# Editing a nanobody against a DUF1659 protein

The target is a DUF1659 domain-containing protein from Caldanaerobius, or possibly one domain of it.

Target sequence: MAVTFNLNGSRLTIEYDGGVDEQGRKIVLRGNYNIKASAADQDVMDAAITIANLQKYPVSQILRQNTGILTQEA

Its site is a helical face running from Asp43 to Leu54, flanked by strand residues such as Tyr33 and Ile35 and loop residues Lys36, Ala39 and Lys56. The binder is a nanobody with three variable loops, CDR1 to CDR3.

Starting binder: QVQLQESGGGLVQAGGSLRLSCAASGRTEGIKNMAWFRQTPGKEREFVAAILGSGDVNLYADSVKGRLTISRGNAKNTVSLQMNVLKPDDTAVYYCAAVSRRGGSLRPYWGQGTQVTVSS

In silico complex, binder last:
Amino acid sequence: MAVTFNLNGSRLTIEYDGGVDEQGRKIVLRGNYNIKASAADQDVMDAAITIANLQKYPVSQILRQNTGILTQEA
Amino acid sequence: QVQLQESGGGLVQAGGSLRLSCAASGRTEGIKNMAWFRQTPGKEREFVAAILGSGDVNLYADSVKGRLTISRGNAKNTVSLQMNVLKPDDTAVYYCAAVSRRGGSLRPYWGQGTQVTVSS
Repeated sequence: MAVTFNLNGSRLTIEYDGGVDEQGRKIVLRGNYNIKASAADQDVMDAAITIANLQKYPVSQILRQNTGILTQEA
Repeated sequence: QVQLQESGGGLVQAGGSLRLSCAASGRTEGIKNMAWFRQTPGKEREFVAAILGSGDVNLYADSVKGRLTISRGNAKNTVSLQMNVLKPDDTAVYYCAAVSRRGGSLRPYWGQGTQVTVSS
């Protein structure tokens, strides 16, 4: 019985450093974007850098999440 | 040094469609990535979609997923935004943006915007 993971979606999250609040806690700002599941990581990184250059907040982290469907063959 | 010109905005009823275009002119040699943002009064500019050069990577905000499609136009340095199943919440000024690499640094450029108004 084979199990197949069929990638069907990907998300890019850019986390920005928003400074600190009045209690000294870190403020994290996020941009979330849907991307083609087939996009190469280098292209996704280039996308994140392009978006970040259009905004003024410092980038703290760039994340990619891939989503798929598991299917079990009979 | 780079000029971006949006077109295609207007008034449309909810459920309708519009197609926005943006053309880059001037010193465009370093432009590989183009994007659309939108802004309503009193709010910060919101990312809508981006299309990236040689990889043709397309990015979309969650709020427009499945309804808006970014594509390259026939001309180099032209992008289009096909907007379907429009909702009143899509009402905004839509801005074209591009990033150019000049002298080892990335430089952002913005268009003047085109108004999209979606009536109920």

Numbering is sequential along each chain and follows no antibody scheme. All structures here are predicted, and every outcome is computed from them rather than measured. Each candidate is compared with the baseline, the best design so far. The first baseline is the starting binder, which the prediction cannot place reliably on the target.

## The binder's loops and the target helix

Met34Tyr, in CDR1, leaves the score about level. The tyrosine finds no lasting contact with the target, perhaps because this position usually points into the nanobody's core. The starting binder remains the baseline.

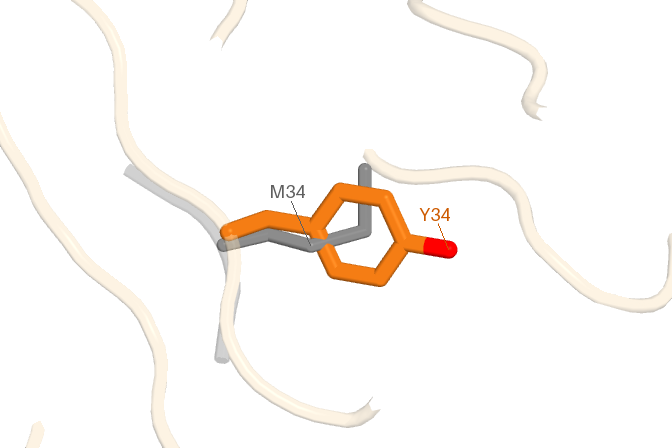
Met34Tyr, with no target residue near enough to draw; close-ups show the old side chain in gray, the new in orange and target residues in blue. Dashes in these pictures mark polar contacts in a single prediction; some don't hold up in repeat predictions, and the text doesn't count them.

Leu52Val+Leu106Tyr comes out ahead in the prediction and becomes the baseline. Val52 in CDR2 rests on target Ala47, while Tyr106 in CDR3 lies against target Ile49 and Asn53. Two footholds on the helix plausibly help settle the binder, though neither edit can be credited alone.

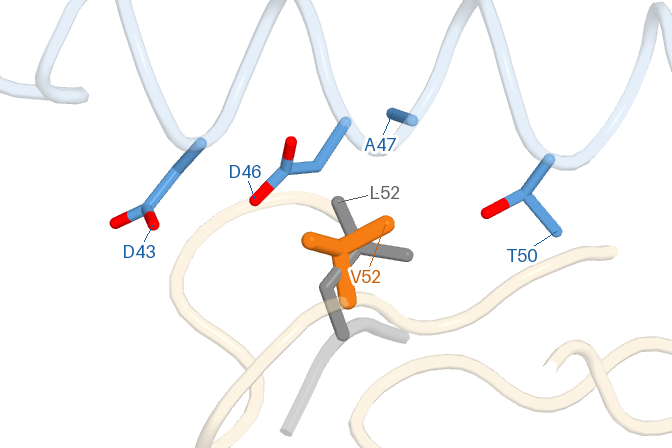
Leu52Val with target Asp43, Asp46, Ala47 and Thr50.

Asn33Lys, in CDR1, is far inferior by the score and is dropped. Asn33 sits against target Thr50 and hydrogen-bonds to it, whereas with lysine the binder has no reliable placement. A long, charged side chain may not fit so close to the helix.

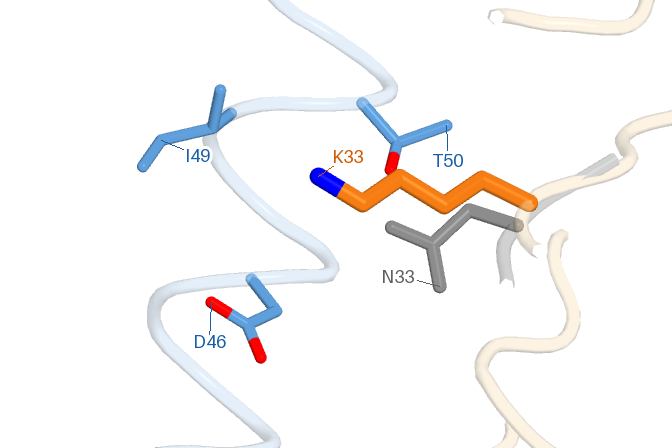
Asn33Lys with target Asp46, Ile49 and Thr50.

With Ala97His, at the base of CDR3, the modelled interface deteriorates. Ala97 nestles against target Leu54, but histidine only grazes target Thr50. Binder Val99 also leaves that leucine, and binder Glu44 loses its salt bridge to target Lys56. New contacts, including a salt bridge from binder Arg101 to target Asp46, do not compensate. The polar ring seems to disturb a close hydrophobic fit, and alanine stays.

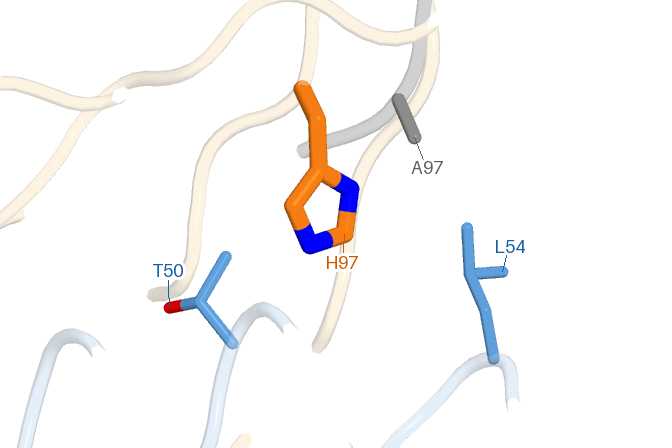
Ala97His with target Thr50 and Leu54.

## Along the helical face and its flanking loop

Val57Leu, in CDR2, is predicted to stabilize the complex and is carried forward. Valine touches only target Asp43, while the longer leucine also reaches Lys36, Ala39 and Val44, apparently filling the corner between loop and helix. Binder Val52 gains target Thr50, and binder Asp56 no longer sits near the like-charged target Asp43. The gain comes despite binder Asn33 losing its hydrogen bond and binder Leu59 leaving target Leu12.

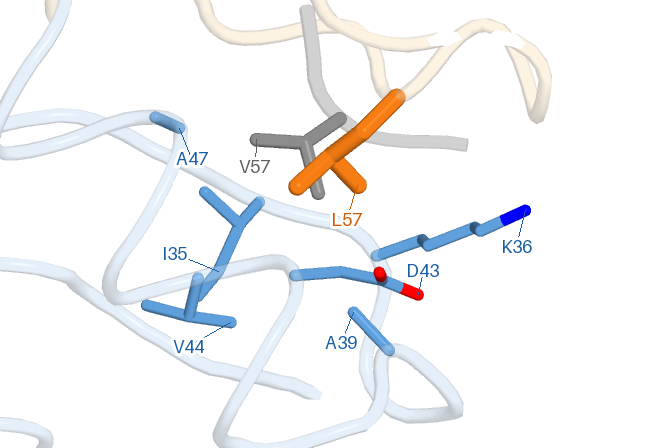
Val57Leu with target Ile35, Lys36, Ala39, Asp43, Val44 and Ala47.

Ala35Val, in CDR1, makes little difference to the prediction. Valine presses on target Leu54, which alanine only brushes, and binder Asn33 regains its hydrogen bond, but binder Val52 slips off target Thr50. The added contact brings no clear benefit, so the baseline stands.

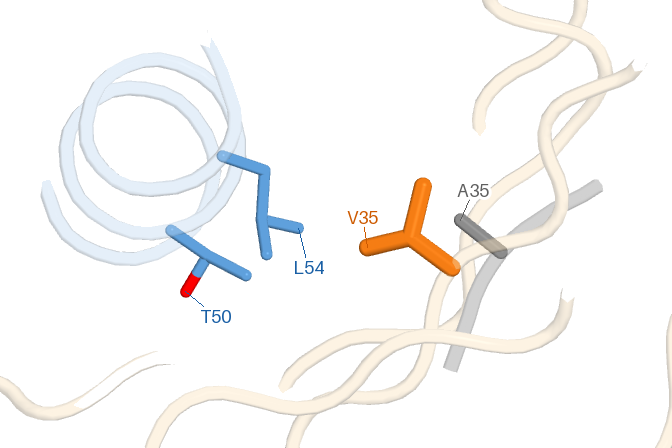
Ala35Val with target Thr50 and Leu54.

Leu57Tyr comes out behind in the prediction. Tyrosine keeps target Lys36 and Ala39 but gives up Asp43 and Val44, and binder Val52 loses target Thr50. A broad, flat ring probably follows this corner less well than the branched leucine, which is retained.

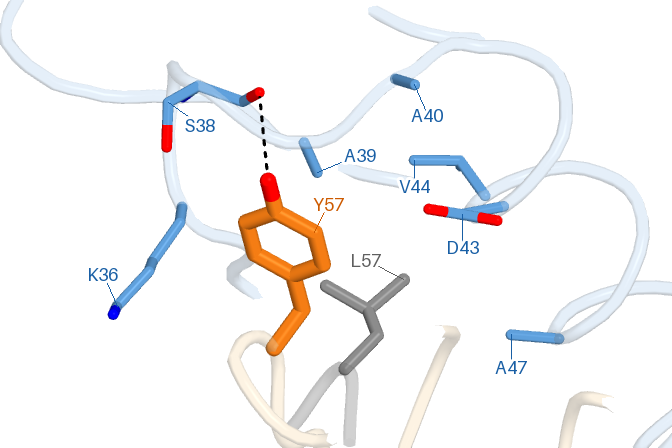
Leu57Tyr with target Lys36, Ala39, Asp43, Val44 and their neighbors.

Tyr106Glu is predicted to destabilize the complex and is set aside. Glutamate hydrogen-bonds to target Asn53 but no longer covers target Ile49 as the ring does. An exposed hydrogen bond competes with water and is likely a poor exchange for that nonpolar contact.

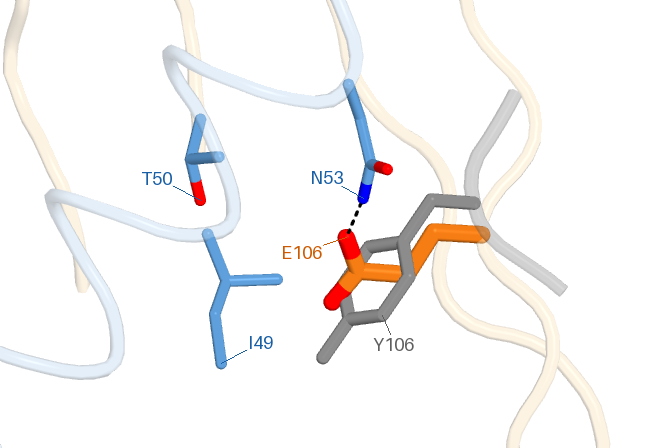
Tyr106Glu with target Ile49, Thr50 and Asn53.

The modelled interface deteriorates sharply with Val52Leu+Leu57Ala. Leu52 keeps target Ala47 but loses Thr50, while Ala57 only skims target Lys36 and Ala39 and misses Asp43 and Val44. Emptying that corner is a plausible cause, although the two effects cannot be separated. Neither edit is kept.

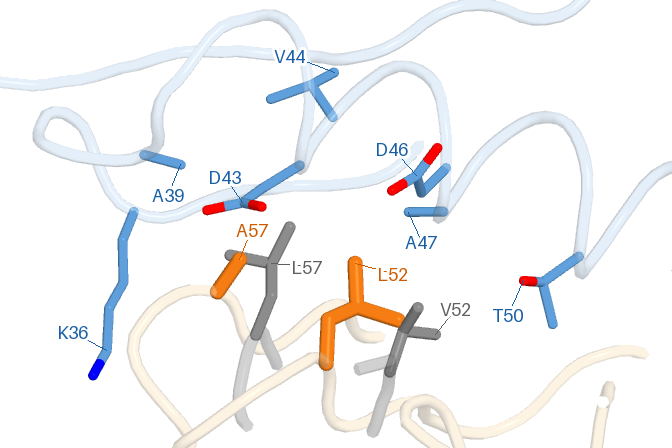
Val52Leu+Leu57Ala with target Lys36, Ala39, Asp43, Val44, Asp46, Ala47 and Thr50.

## Around target Asp43, Asp46 and Thr50

Asp56Arg, in CDR2, is superior by the score and joins the baseline. The aspartate has no stable target partner. Arginine lies against target Asp43 and forms a salt bridge with it, and a backbone hydrogen bond links this position to target Lys36. Binder Val52 also shifts from target Thr50 toward Asp43. A positive charge appears to suit this acidic end of the helix.

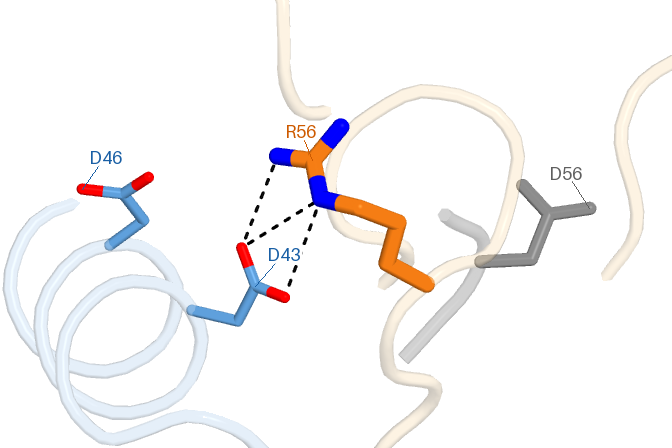
Asp56Arg with target Asp43 and Asp46.

Val52Met+Arg56Lys falls behind in the prediction, leaving the baseline unchanged. Lysine preserves arginine's contacts, salt bridge included. Methionine keeps target Ala47 and reaches Thr50, but abandons the contacts valine makes with target Asp43 and Asp46. That points toward position 52, though lysine is not tested alone and may contribute.

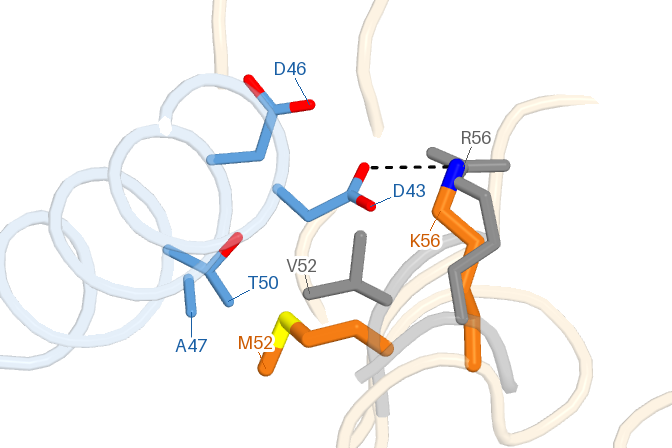
Val52Met+Arg56Lys with target Asp43, Asp46, Ala47 and Thr50.

With Lys32Ile+Asn33Gly, in CDR1, the modelled interface improves, and both edits are adopted. Lys32 has no lasting target contact, whereas isoleucine settles on target Asp46 and Ile49. Glycine gives up the hydrogen bond to target Thr50 and scarcely touches it. Binder Ser54 now hydrogen-bonds to target Asp43 and binder Leu59 reaches target Ile51, while binder Tyr106 leaves target Asn53. Glycine may make room for isoleucine to approach, but the result belongs to the pair.

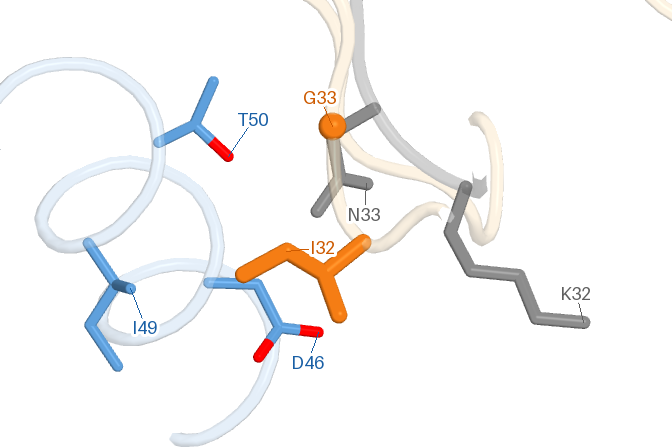
Lys32Ile+Asn33Gly with target Asp46, Ile49 and Thr50.

Val99Glu, in CDR3, is inferior by the score. Glutamate still touches target Thr50 and Asn53 and adds a hydrogen bond to the latter, but loses valine's contact with target Leu54. As at position 106, trading nonpolar contact for a charged group seems costly, so valine remains.

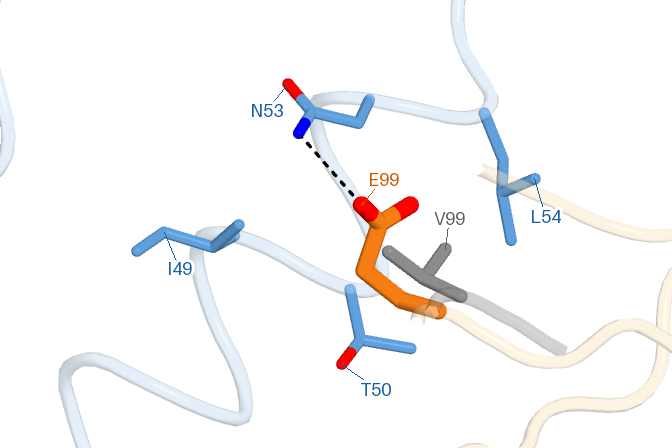
Val99Glu with target Ile49, Thr50, Asn53 and Leu54.

Gly33Asn+Val52Glu is predicted to destabilize the complex greatly and is discarded. Asparagine hydrogen-bonds to target Thr50 and the backbone of target Asp46, yet binder Ile32 loses both its partners and binder Ser54 its hydrogen bond. Glu52 replaces valine's snug fit with a negative charge beside target Asp43 and Asp46. Repulsion and displacement of Ile32 could both contribute.

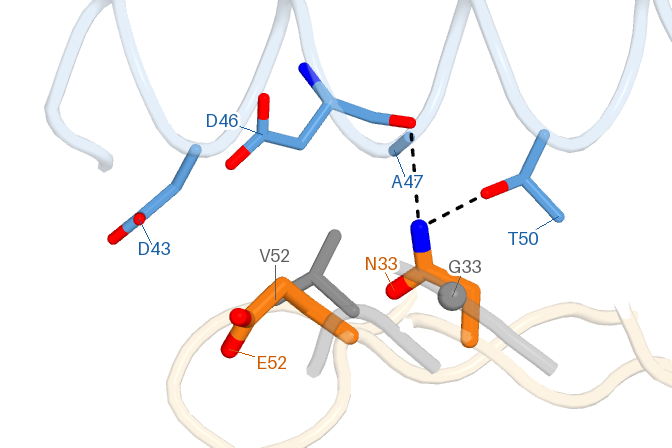
Gly33Asn+Val52Glu with target Asp43, Asp46, Ala47 and Thr50.

## Loop positions on either side of the helix

Ser54Asn+Arg107Tyr scores about the same as the baseline, which stays. In CDR2, asparagine loses serine's hydrogen bond to target Asp43. In CDR3, neither arginine nor tyrosine engages the target consistently. The lost bond seems to matter little.

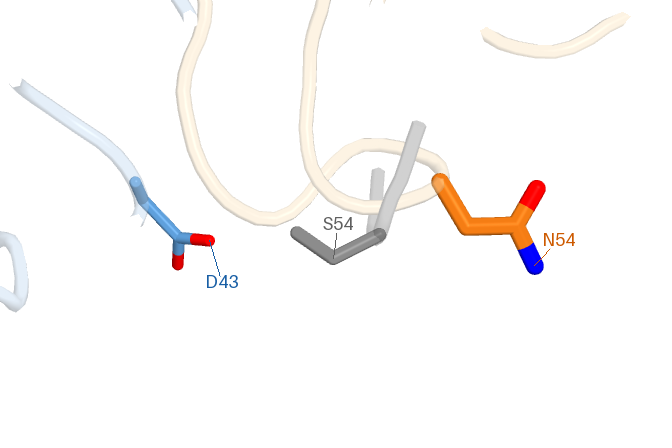
Ser54Asn with target Asp43.

Ser54Asn+Pro108Gly likewise brings no clear predicted change and is not adopted. The same hydrogen bond disappears, and glycine, like proline, only brushes target Asn53 and Leu54. This supports the inference that binder Ser54 is dispensable.

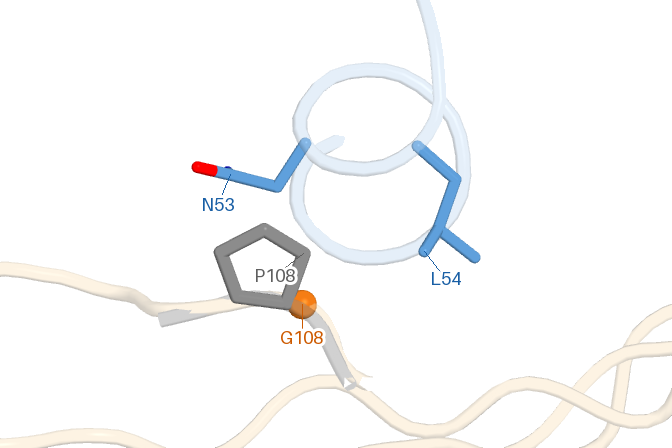
Pro108Gly with target Asn53 and Leu54.

Ile32Asn+Gly33Gln comes out far behind in the prediction and is dropped. Asn32 loses target Ile49 and hardly reaches Asp46. Gln33 touches target Asp46 and hydrogen-bonds to Thr50, but binder Leu59 leaves target Ile51 and binder Ser54 loses its bond. Losing the hydrophobic side chain and crowding the helix may both hurt, and the pair does not distinguish them.

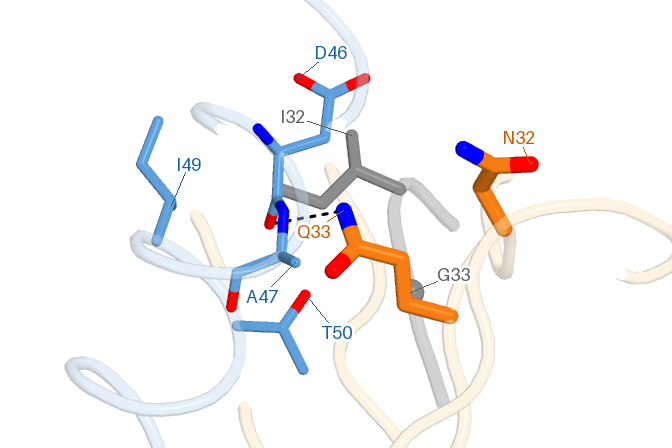
Ile32Asn+Gly33Gln with target Asp46, Ala47, Ile49 and Thr50.

## The whole interface

The best design carries Lys32Ile+Asn33Gly+Leu52Val+Asp56Arg+Val57Leu+Leu106Tyr. It is far superior to the start by the score, and its interface is predicted with confidence.

Final binder: QVQLQESGGGLVQAGGSLRLSCAASGRTEGIIGMAWFRQTPGKEREFVAAIVGSGRLNLYADSVKGRLTISRGNAKNTVSLQMNVLKPDDTAVYYCAAVSRRGGSYRPYWGQGTQVTVSS

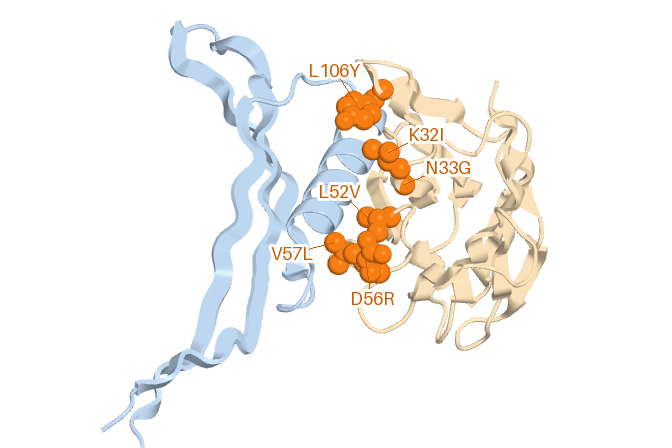
The final complex, with the target pale blue, the binder pale orange and side chains that differ from the start as orange spheres.

The predictions favor close, largely nonpolar coverage of the helix. Target Ile49 is covered by binder Ile32 and Tyr106, with glycine beside the isoleucine. Target Leu54 is surrounded by small Ala97 and Val99 and the framework's Phe37 and Trp110. In CDR2, compact Val52 fits over target Ala47, and branched Leu57 fills the corner at target Ala39 and Val44. Binder Phe47 and Leu59, never edited, cover target Tyr33 and Ile51.

Charge is favored at the ends of this patch, where it meets an opposite charge: binder Arg56 with target Asp43, and the unedited binder Glu44 with target Lys56.

The predictions argue against acidic side chains near target Asp43 and Asp46, long ones at binder position 33, and bulky rings at binder positions 57 and 97. They also disfavor giving up hydrophobic contact at binder positions 99 and 106 to gain a hydrogen bond.